The target, an HTH hxlR-type domain-containing protein from Actinomycetes, presents a chemically mixed site. Greasy helix surfaces and small alanines and glycines lie beside acidic side chains and an exposed loop. An antibody must cover the nonpolar parts without burying polar groups that have no partner.

Target: MLQWQAEHVCSADQKSLTREILTRLGDKWTMLVVSTLAAGPQRFGSLLAQINGLSHRMLTVTLRALERDGLVSRTAYAEVPPRVEYELTPLGGTLIEIVGTVIDWVDGHQGEVRENRAAFDA

Starting antibody: VH: EVQLVESGGGLVQPGGSLRLSCAASGFTLSLYLMHWVRQAPGKGLEWVGWIMPVFGITNYADSVKGRFTISADTSKNTAYLQMNSLRAEDTAVYYCARMDFYYKKDSGLRFYKYYWGQGTLVTVSS VL: DIQMTQSPSSLSASVGDRVTITCRASQDINNYLAWYQQKPGKAPKLLIYSASYLQSGVPSRFSGSGSGTDFTLTISSLQPEDFATYYCQQQYDGKYTFGQGTKVEIK

Backbone model:
Amino acid sequence: MLQWQAEHVCSADQKSLTREILTRLGDKWTMLVVSTLAAGPQRFGSLLAQINGLSHRMLTVTLRALERDGLVSRTAYAEVPPRVEYELTPLGGTLIEIVGTVIDWVDGHQGEVRENRAAFDA
Amino acid sequence: EVQLVESGGGLVQPGGSLRLSCAASGFTLSLYLMHWVRQAPGKGLEWVGWIMPVFGITNYADSVKGRFTISADTSKNTAYLQMNSLRAEDTAVYYCARMDFYYKKDSGLRFYKYYWGQGTLVTVSS
Amino acid sequence: DIQMTQSPSSLSASVGDRVTITCRASQDINNYLAWYQQKPGKAPKLLIYSASYLQSGVPSRFSGSGSGTDFTLTISSLQPEDFATYYCQQQYDGKYTFGQGTKVEIK
Repeated sequence: MLQWQAEHVCSADQKSLTREILTRLGDKWTMLVVSTLAAGPQRFGSLLAQINGLSHRMLTVTLRALERDGLVSRTAYAEVPPRVEYELTPLGGTLIEIVGTVIDWVDGHQGEVRENRAAFDA
Repeated sequence: EVQLVESGGGLVQPGGSLRLSCAASGFTLSLYLMHWVRQAPGKGLEWVGWIMPVFGITNYADSVKGRFTISADTSKNTAYLQMNSLRAEDTAVYYCARMDFYYKKDSGLRFYKYYWGQGTLVTVSS
Repeated sequence: DIQMTQSPSSLSASVGDRVTITCRASQDINNYLAWYQQKPGKAPKLLIYSASYLQSGVPSRFSGSGSGTDFTLTISSLQPEDFATYYCQQQYDGKYTFGQGTKVEIK
């Protein structure tokens, strides 16, 4: 961690991007959309139906941000009616391993975290 | 060792309801897709649906949408299939299965592997 | 839902025969297709993933090919243990549709 920072000549732009990506990883809707897309391409309506509490506006904002960062691609197929699908890009797929690692950490340590929380709140 | 044990199958009348359980051991329910797949006697495999237990995200085949609900209780390490408005064509052995997700970084290739339970028989008959 | 059509629905063959089973998707599914073998009373066994990749522990006489909408499973020299029912499954759109199956019987 410290060695990584010392070895990089970080521009203000690189630090800002790192912060933006870390913030995105902590966003509830972003992670739910990314995780749902791990199962394969989905239409907008399918994502909206599968993710409880997700609004149309929030899904639009989330997909646009993911598309802007190259984590999701949008494809429109020439059919009647037109079929539009969203899919993880190869870059977006690399996030699934990160999400899985975080979940594994929580699964492995949730008892200790719950005990620590109880002690603090007492 | 990964094990999945289905239970709750039996005889039910058309229009009735039944809840199946899939008790998991050897792993914790997490980002995996927990599937239900059924097979009518002498017939082929039919995908029913899945749940991602950590987030409660589900998907269903059109043939069961609105009648069946998949859920999970992570504290009991168990997935469930609630079947309502049952029809004779719902008669089948119902398997639960854990689906692992694999994603190859270089190509973006994704693929999936099941770990199957033994199945439980549901018979819908008047 | 994406429809998966297998052909033939059944076939009879002898040990040593080359067997070919086809699967057609109702839309382009890229290479997101798996092949399974199922024997009576058993859970399905994965043979081929991503259309053409042989699963670990599966004999090399099994091979898969195709992309888009048309896919083929080939058994180069049928063995006695290969008499079973074979299923394709699309794994493209988060709705994991199976084909109707192809039963391979002894002649």

Numbering is sequential along each chain. Substitutions are in the antibody's heavy or light chain, and the contact partners named are the target's. All structures and effects on binding here are computed, not measured. Each mutant is compared with the baseline, the best design so far.

## Mutant 1: heavy-chain W50H/Y103L

Heavy-chain W50 rests against target A39, and heavy-chain Y103 against G93. The mutant underperforms badly in silico. Histidine only grazes Q50, leucine finds no steady partner, and other contacts with A39 disappear. Large rings may be needed to reach such small residues.

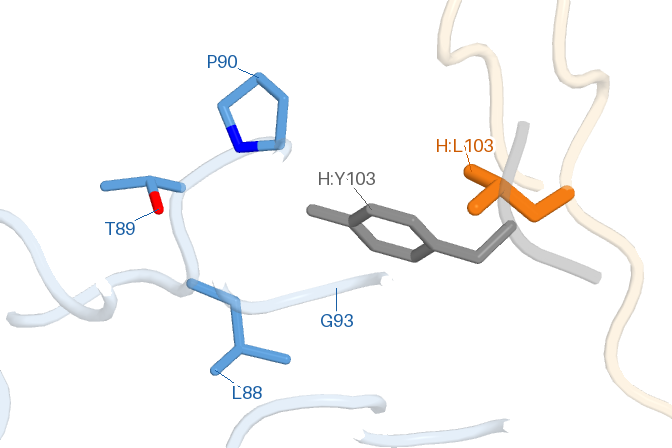
Heavy-chain Y103L near target P90 and G93, with the old side chain gray, the new one orange and target residues blue. Throughout, dashed lines are the polar contacts of just the one model drawn; the text goes by what most predictions agree on, which may be fewer bonds.

## Mutant 2: heavy-chain L31R/Y103F/Y112W, light-chain D93S

Heavy-chain L31 touches V99 and I103, Y103 touches G93, and Y112 hydrogen-bonds to the A38 and A39 backbone. The backbone of light-chain D93 bonds to Q42. This combination outperforms the start in silico and becomes the baseline.

Arginine lies along G100 and I103 and forms a salt bridge with D104, plausibly suiting a surface that is both greasy and acidic. Phenylalanine meets P90, tryptophan covers A39 and G40 while bonding to A38, and serine pairs backbones with P41. No single substitution can claim the gain.

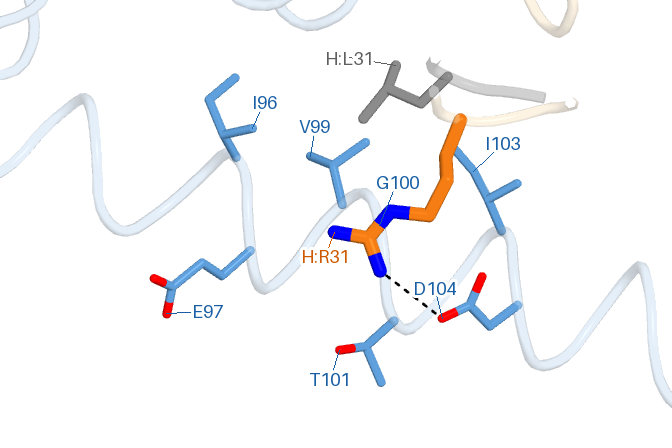
Heavy-chain L31R near target G100, I103 and D104.

## Mutant 3: heavy-chain S30Y/R31P, light-chain Y92F/S93G

Heavy-chain S30 hydrogen-bonds to D107, and R31 pairs with D104. Light-chain Y92 bonds to R83 and E85, and S93 to the P41 backbone. In silico, the mutant underperforms. Glycine keeps the backbone bond, but the other replacements trade polar bonds for simple contact, probably a poor exchange beside charged residues.

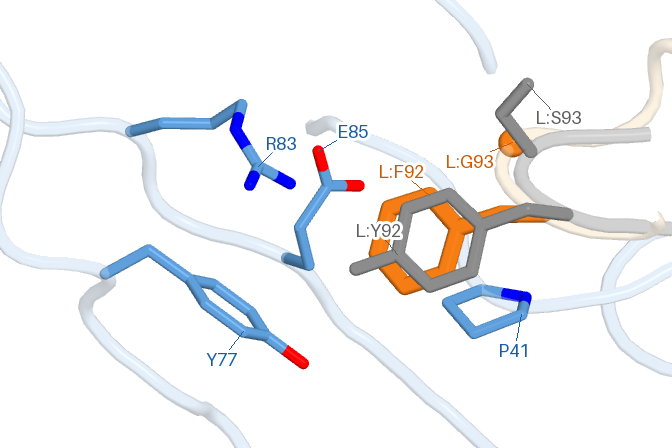
Light-chain Y92F/S93G near target P41, Y77, R83 and E85.

## Mutant 4: heavy-chain R31N/W50Y

Heavy-chain R31 supplies the D104 salt bridge, while W50 contacts A39. The pair underperforms in silico. Tyrosine keeps A39 and adds a hydrogen bond to Q50, but asparagine offers D104 only a neutral hydrogen bond. The missing charge is a plausible cost.

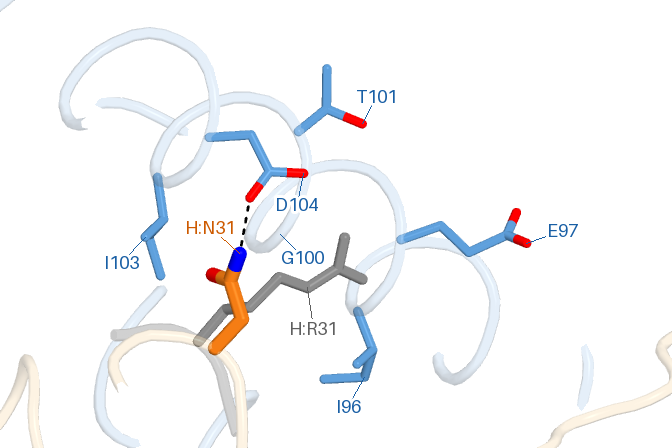
Heavy-chain R31N near target G100, I103 and D104.

## Mutant 5: heavy-chain R31H, light-chain D28K

Heavy-chain R31 pairs with D104, and light-chain D28 merely brushes R83. The result underperforms the baseline in silico. Histidine, usually uncharged, replaces the salt bridge with a hydrogen bond. Lysine remains peripheral but puts a positive charge near R83, so either substitution could be responsible.

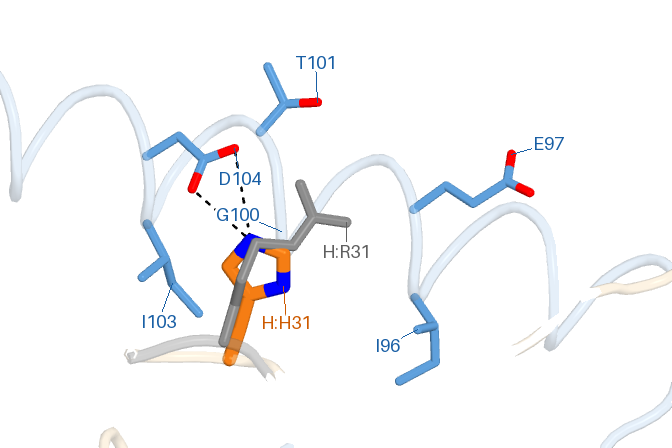
Heavy-chain R31H near target G100, I103 and D104.

## Mutant 6: heavy-chain R31Q, light-chain Y96W

Alongside the heavy-chain R31 salt bridge, the baseline has a hydrogen bond from light-chain Y96 to the A39 backbone. Changing both yields a mutant that underperforms severely in silico. The model cannot place the antibody reliably, so there are no contacts to explain why.

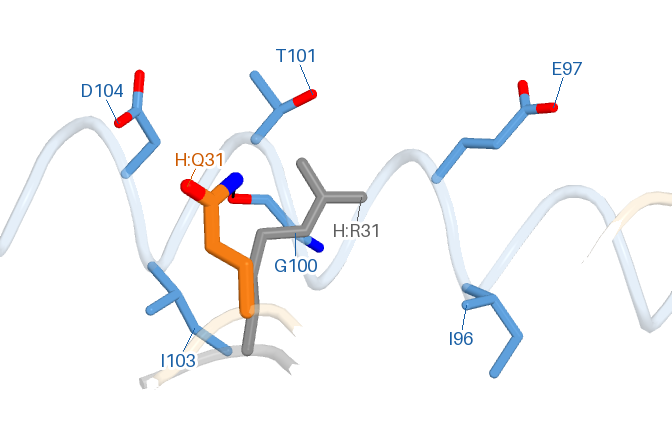
Heavy-chain R31Q with target G100, I103 and D104.

## Mutant 7: light-chain Y92R/G94L

Light-chain Y92 touches P41 and bonds to R83 and E85, while G94 skims A39, P41 and Q42. This mutant underperforms in silico. Arginine gains a salt bridge with E85 but sits near the like-charged R83. Leucine reaches A39 and Q42, while heavy-chain W112 loses A39. Repulsion or crowding may outweigh the gains.

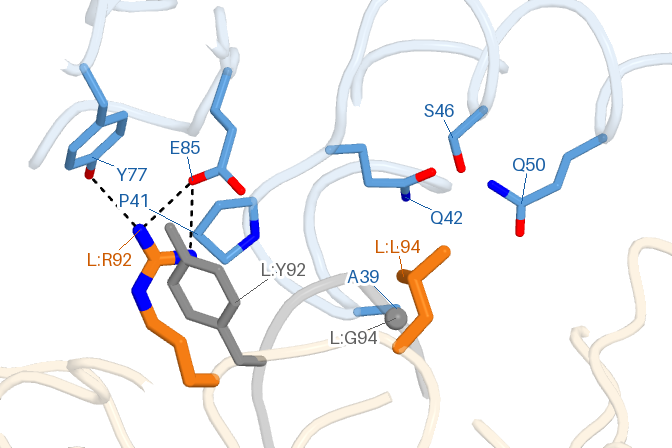
Light-chain Y92R/G94L near target A39, P41, Q42 and E85.

## Mutant 8: heavy-chain T28S/F101Q

Heavy-chain T28 leans on D107, and F101 hardly reaches A38 and I96. The pair outperforms the baseline in silico and is carried forward. Serine hydrogen-bonds to D107, glutamine settles against A38, and heavy-chain R110 shifts its backbone bonding from L88 to L37 and A38. Removing an underused ring may let that loop seat better.

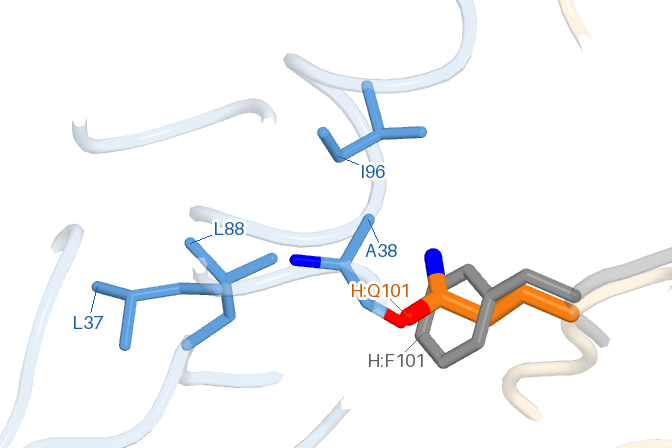
Heavy-chain F101Q near target L37, A38, L88 and I96.

## Mutant 9: heavy-chain L33F

Heavy-chain L33 touches A39. This lone substitution outperforms the baseline in silico and is kept. Phenylalanine spans both A38 and A39, suggesting that a flat ring covers these small side chains better than a branched leucine does.

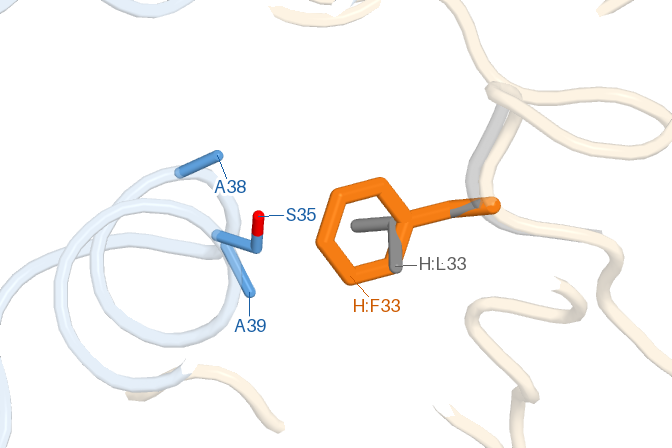
Heavy-chain L33F near target S35, A38 and A39.

## Mutant 10: heavy-chain W50Y/M52F

Heavy-chain W50 contacts A39, whereas M52 only grazes I103. In silico the mutant outperforms the baseline and replaces it. Tyrosine keeps A39 and bonds to Q50, and phenylalanine reaches S35 and I103, although heavy-chain F33 loses A38. W50Y also appeared in mutant 4, a reminder that a combination's outcome says little about each member.

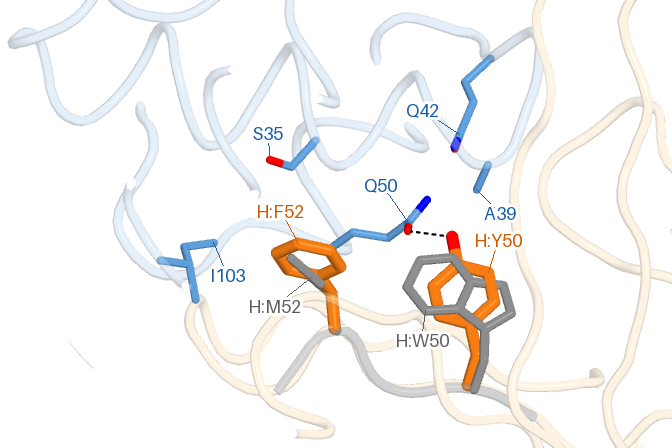
Heavy-chain W50Y/M52F near target S35, A39, Q50 and I103.

## Mutant 11: heavy-chain R31S/K105P

Heavy-chain R31 now forms salt bridges with both E97 and D104, and K105 lies across P90, L91 and T94. The mutant underperforms by a wide margin in silico. Serine retains I103 and a hydrogen bond to D104, while proline makes only glancing contact. Lost reach and charge probably matter, and proline may also constrain the loop.

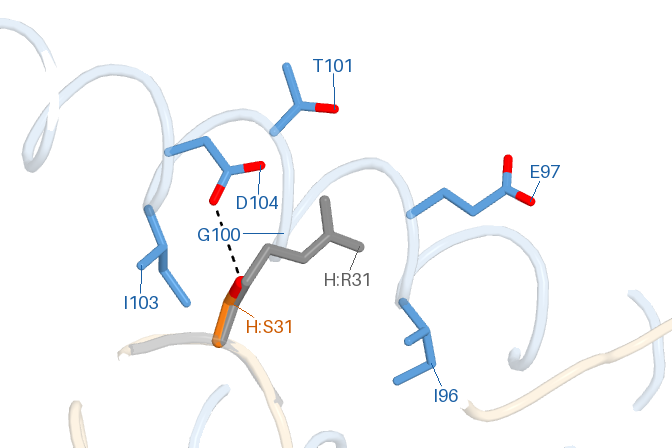
Heavy-chain R31S near target E97, I103 and D104.

## Mutant 12: heavy-chain F55L/I57L/R110G, light-chain Y32F

Heavy-chain F55 covers M31, L32 and S35, and I57 touches L32 and T36. Heavy-chain R110 bonds to the L37 and A38 backbone and pairs with E87, which light-chain Y32 also hydrogen-bonds. Together the substitutions underperform heavily in silico.

Leucine at 55 keeps only L32, and leucine at 57 trades T36 for S35. Glycine makes no steady contact, and phenylalanine retains only P41. Thinner helix coverage and the loss of both E87 partners are likely contributors.

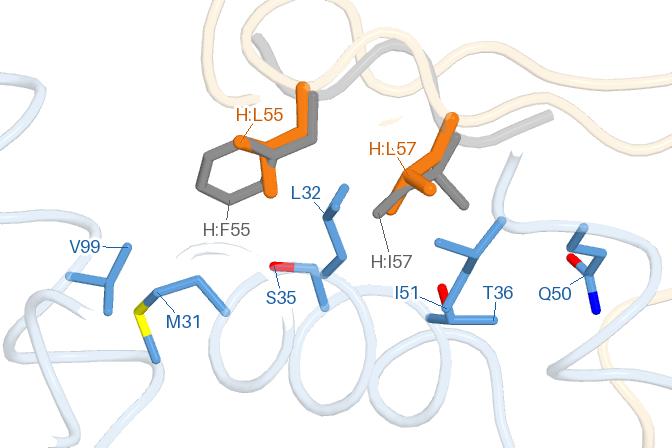
Heavy-chain F55L/I57L near target M31, L32, S35 and T36.

## Mutant 13: heavy-chain F55S, light-chain S93E

Heavy-chain F55 covers M31, L32 and S35, while light-chain S93 now just brushes P41 and Q42. The mutant underperforms sharply in silico. Serine hydrogen-bonds to S35, and glutamate makes many contacts, including a salt bridge with R43. However, the antibody shifts and loses its bonds to D107. The new polar contacts apparently cannot offset that shift and the missing ring.

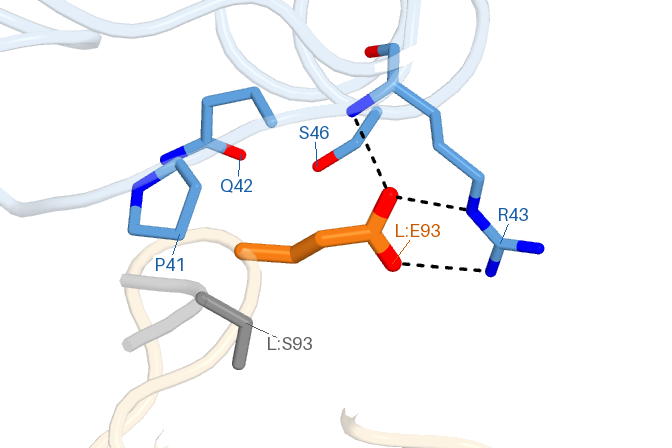
Light-chain S93E near target P41, Q42, R43 and S46.

## Mutant 14: heavy-chain N59Y

Heavy-chain N59 touches Q50. In silico, the mutant is about level with the baseline, which stays. Tyrosine keeps Q50 and adds a hydrogen bond to S46, perhaps one too exposed to improve on bonding with water.

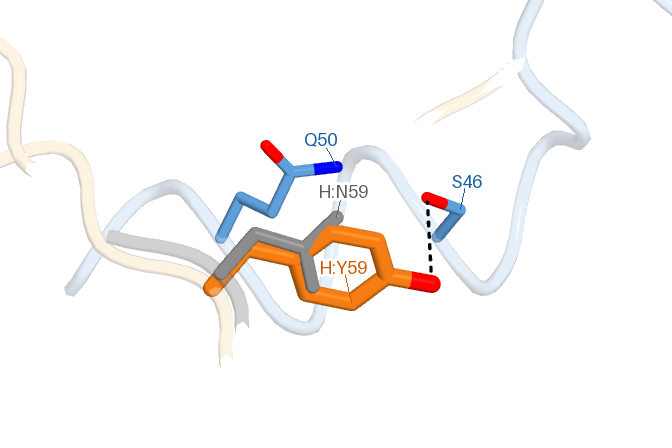
Heavy-chain N59Y near target S46 and Q50.

## Mutant 15: heavy-chain F33M/W112G

Both heavy-chain residues contact A39, and W112 also covers G40 and bonds to the A38 backbone. The mutant greatly underperforms in silico. Methionine still touches A39, but glycine has no steady partner, and heavy-chain F52 leaves S35 and I103 for the alanines. The gap left by tryptophan is the likelier cause, though it is not tested alone.

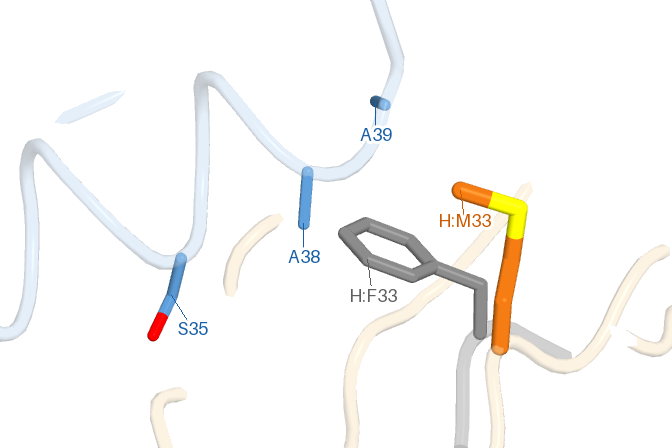
Heavy-chain F33M near target S35, A38 and A39.

## Mutant 16: heavy-chain R31S/F103Y

Heavy-chain R31 bridges E97 and D104, and F103 lies against L88, T89, P90 and G93. Here the mutant underperforms in silico. Serine keeps only I103, and tyrosine only P90. Lost salt bridges could explain this, as could a hydroxyl that fits poorly in a snug spot.

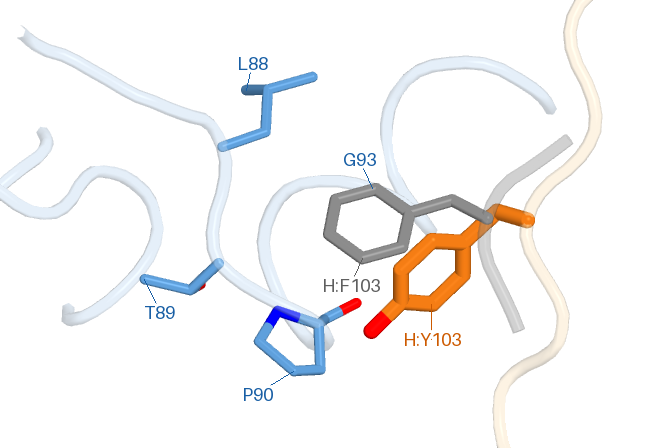
Heavy-chain F103Y near target L88, T89, P90 and G93.

## Mutant 17: heavy-chain F52H

Heavy-chain F52 contacts S35 and I103. The mutant roughly ties the baseline in silico and is not adopted. Histidine scarcely reaches either residue, so those contacts may contribute little, or heavy-chain F33 may compensate by moving toward S35.

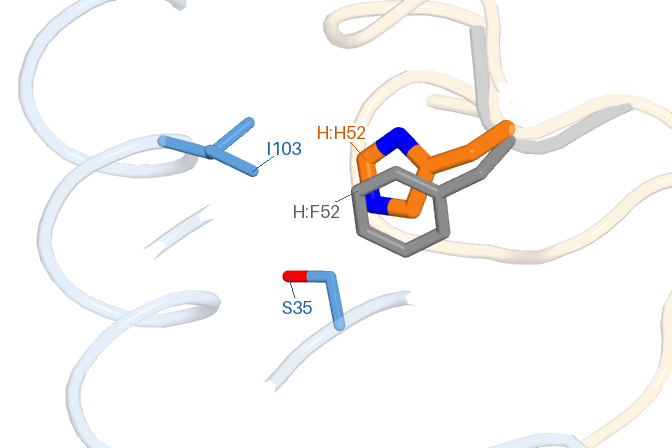
Heavy-chain F52H near target S35 and I103.

## What this target wants

The best design is mutant 10, which far outperforms the start in silico. It carries heavy-chain T28S/L31R/L33F/W50Y/M52F/F101Q/Y103F/Y112W and light-chain D93S.

Final antibody: VH: EVQLVESGGGLVQPGGSLRLSCAASGFSLSRYFMHWVRQAPGKGLEWVGYIFPVFGITNYADSVKGRFTISADTSKNTAYLQMNSLRAEDTAVYYCARMDQYFKKDSGLRFWKYYWGQGTLVTVSS VL: DIQMTQSPSSLSASVGDRVTITCRASQDINNYLAWYQQKPGKAPKLLIYSASYLQSGVPSRFSGSGSGTDFTLTISSLQPEDFATYYCQQQYSGKYTFGQGTKVEIK

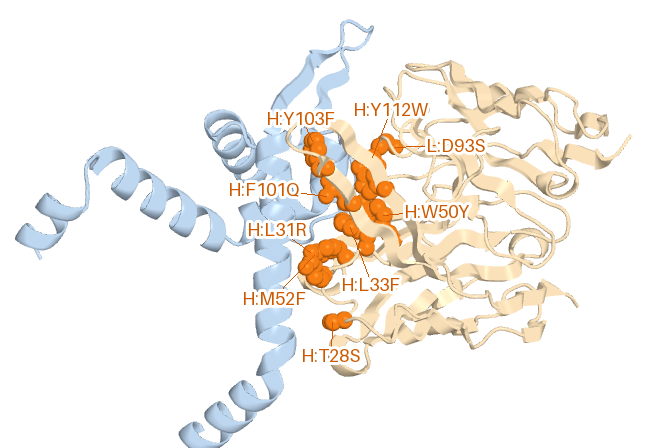
The final complex, with the target pale blue, the antibody pale orange and side chains that differ from the start as orange spheres.

The predictions favor aromatic cover around target A38, A39 and G40, from heavy-chain F33, Y50 and W112 and light-chain Y96. They also favor phenylalanine at heavy-chain 55, against target M31 and L32, and at heavy-chain 103, beside target P90, where heavy-chain K105 adds its long side chain.

At the acidic patches, the predictions favor long cations and hydroxyls. Heavy-chain R31 serves target E97 and D104, and heavy-chain S28 and S30 serve D107. Heavy-chain R110 and light-chain Y32 meet target E87, while light-chain Y92 meets E85.

Heavy-chain 52 and 59 tolerate the alternatives tried. Elsewhere, the predictions argue against shrinking the central rings, removing either arginine's charge or placing a cation near target R83. Most of these preferences are inferred from combined substitutions, and only heavy-chain L33F shows a predicted gain on its own.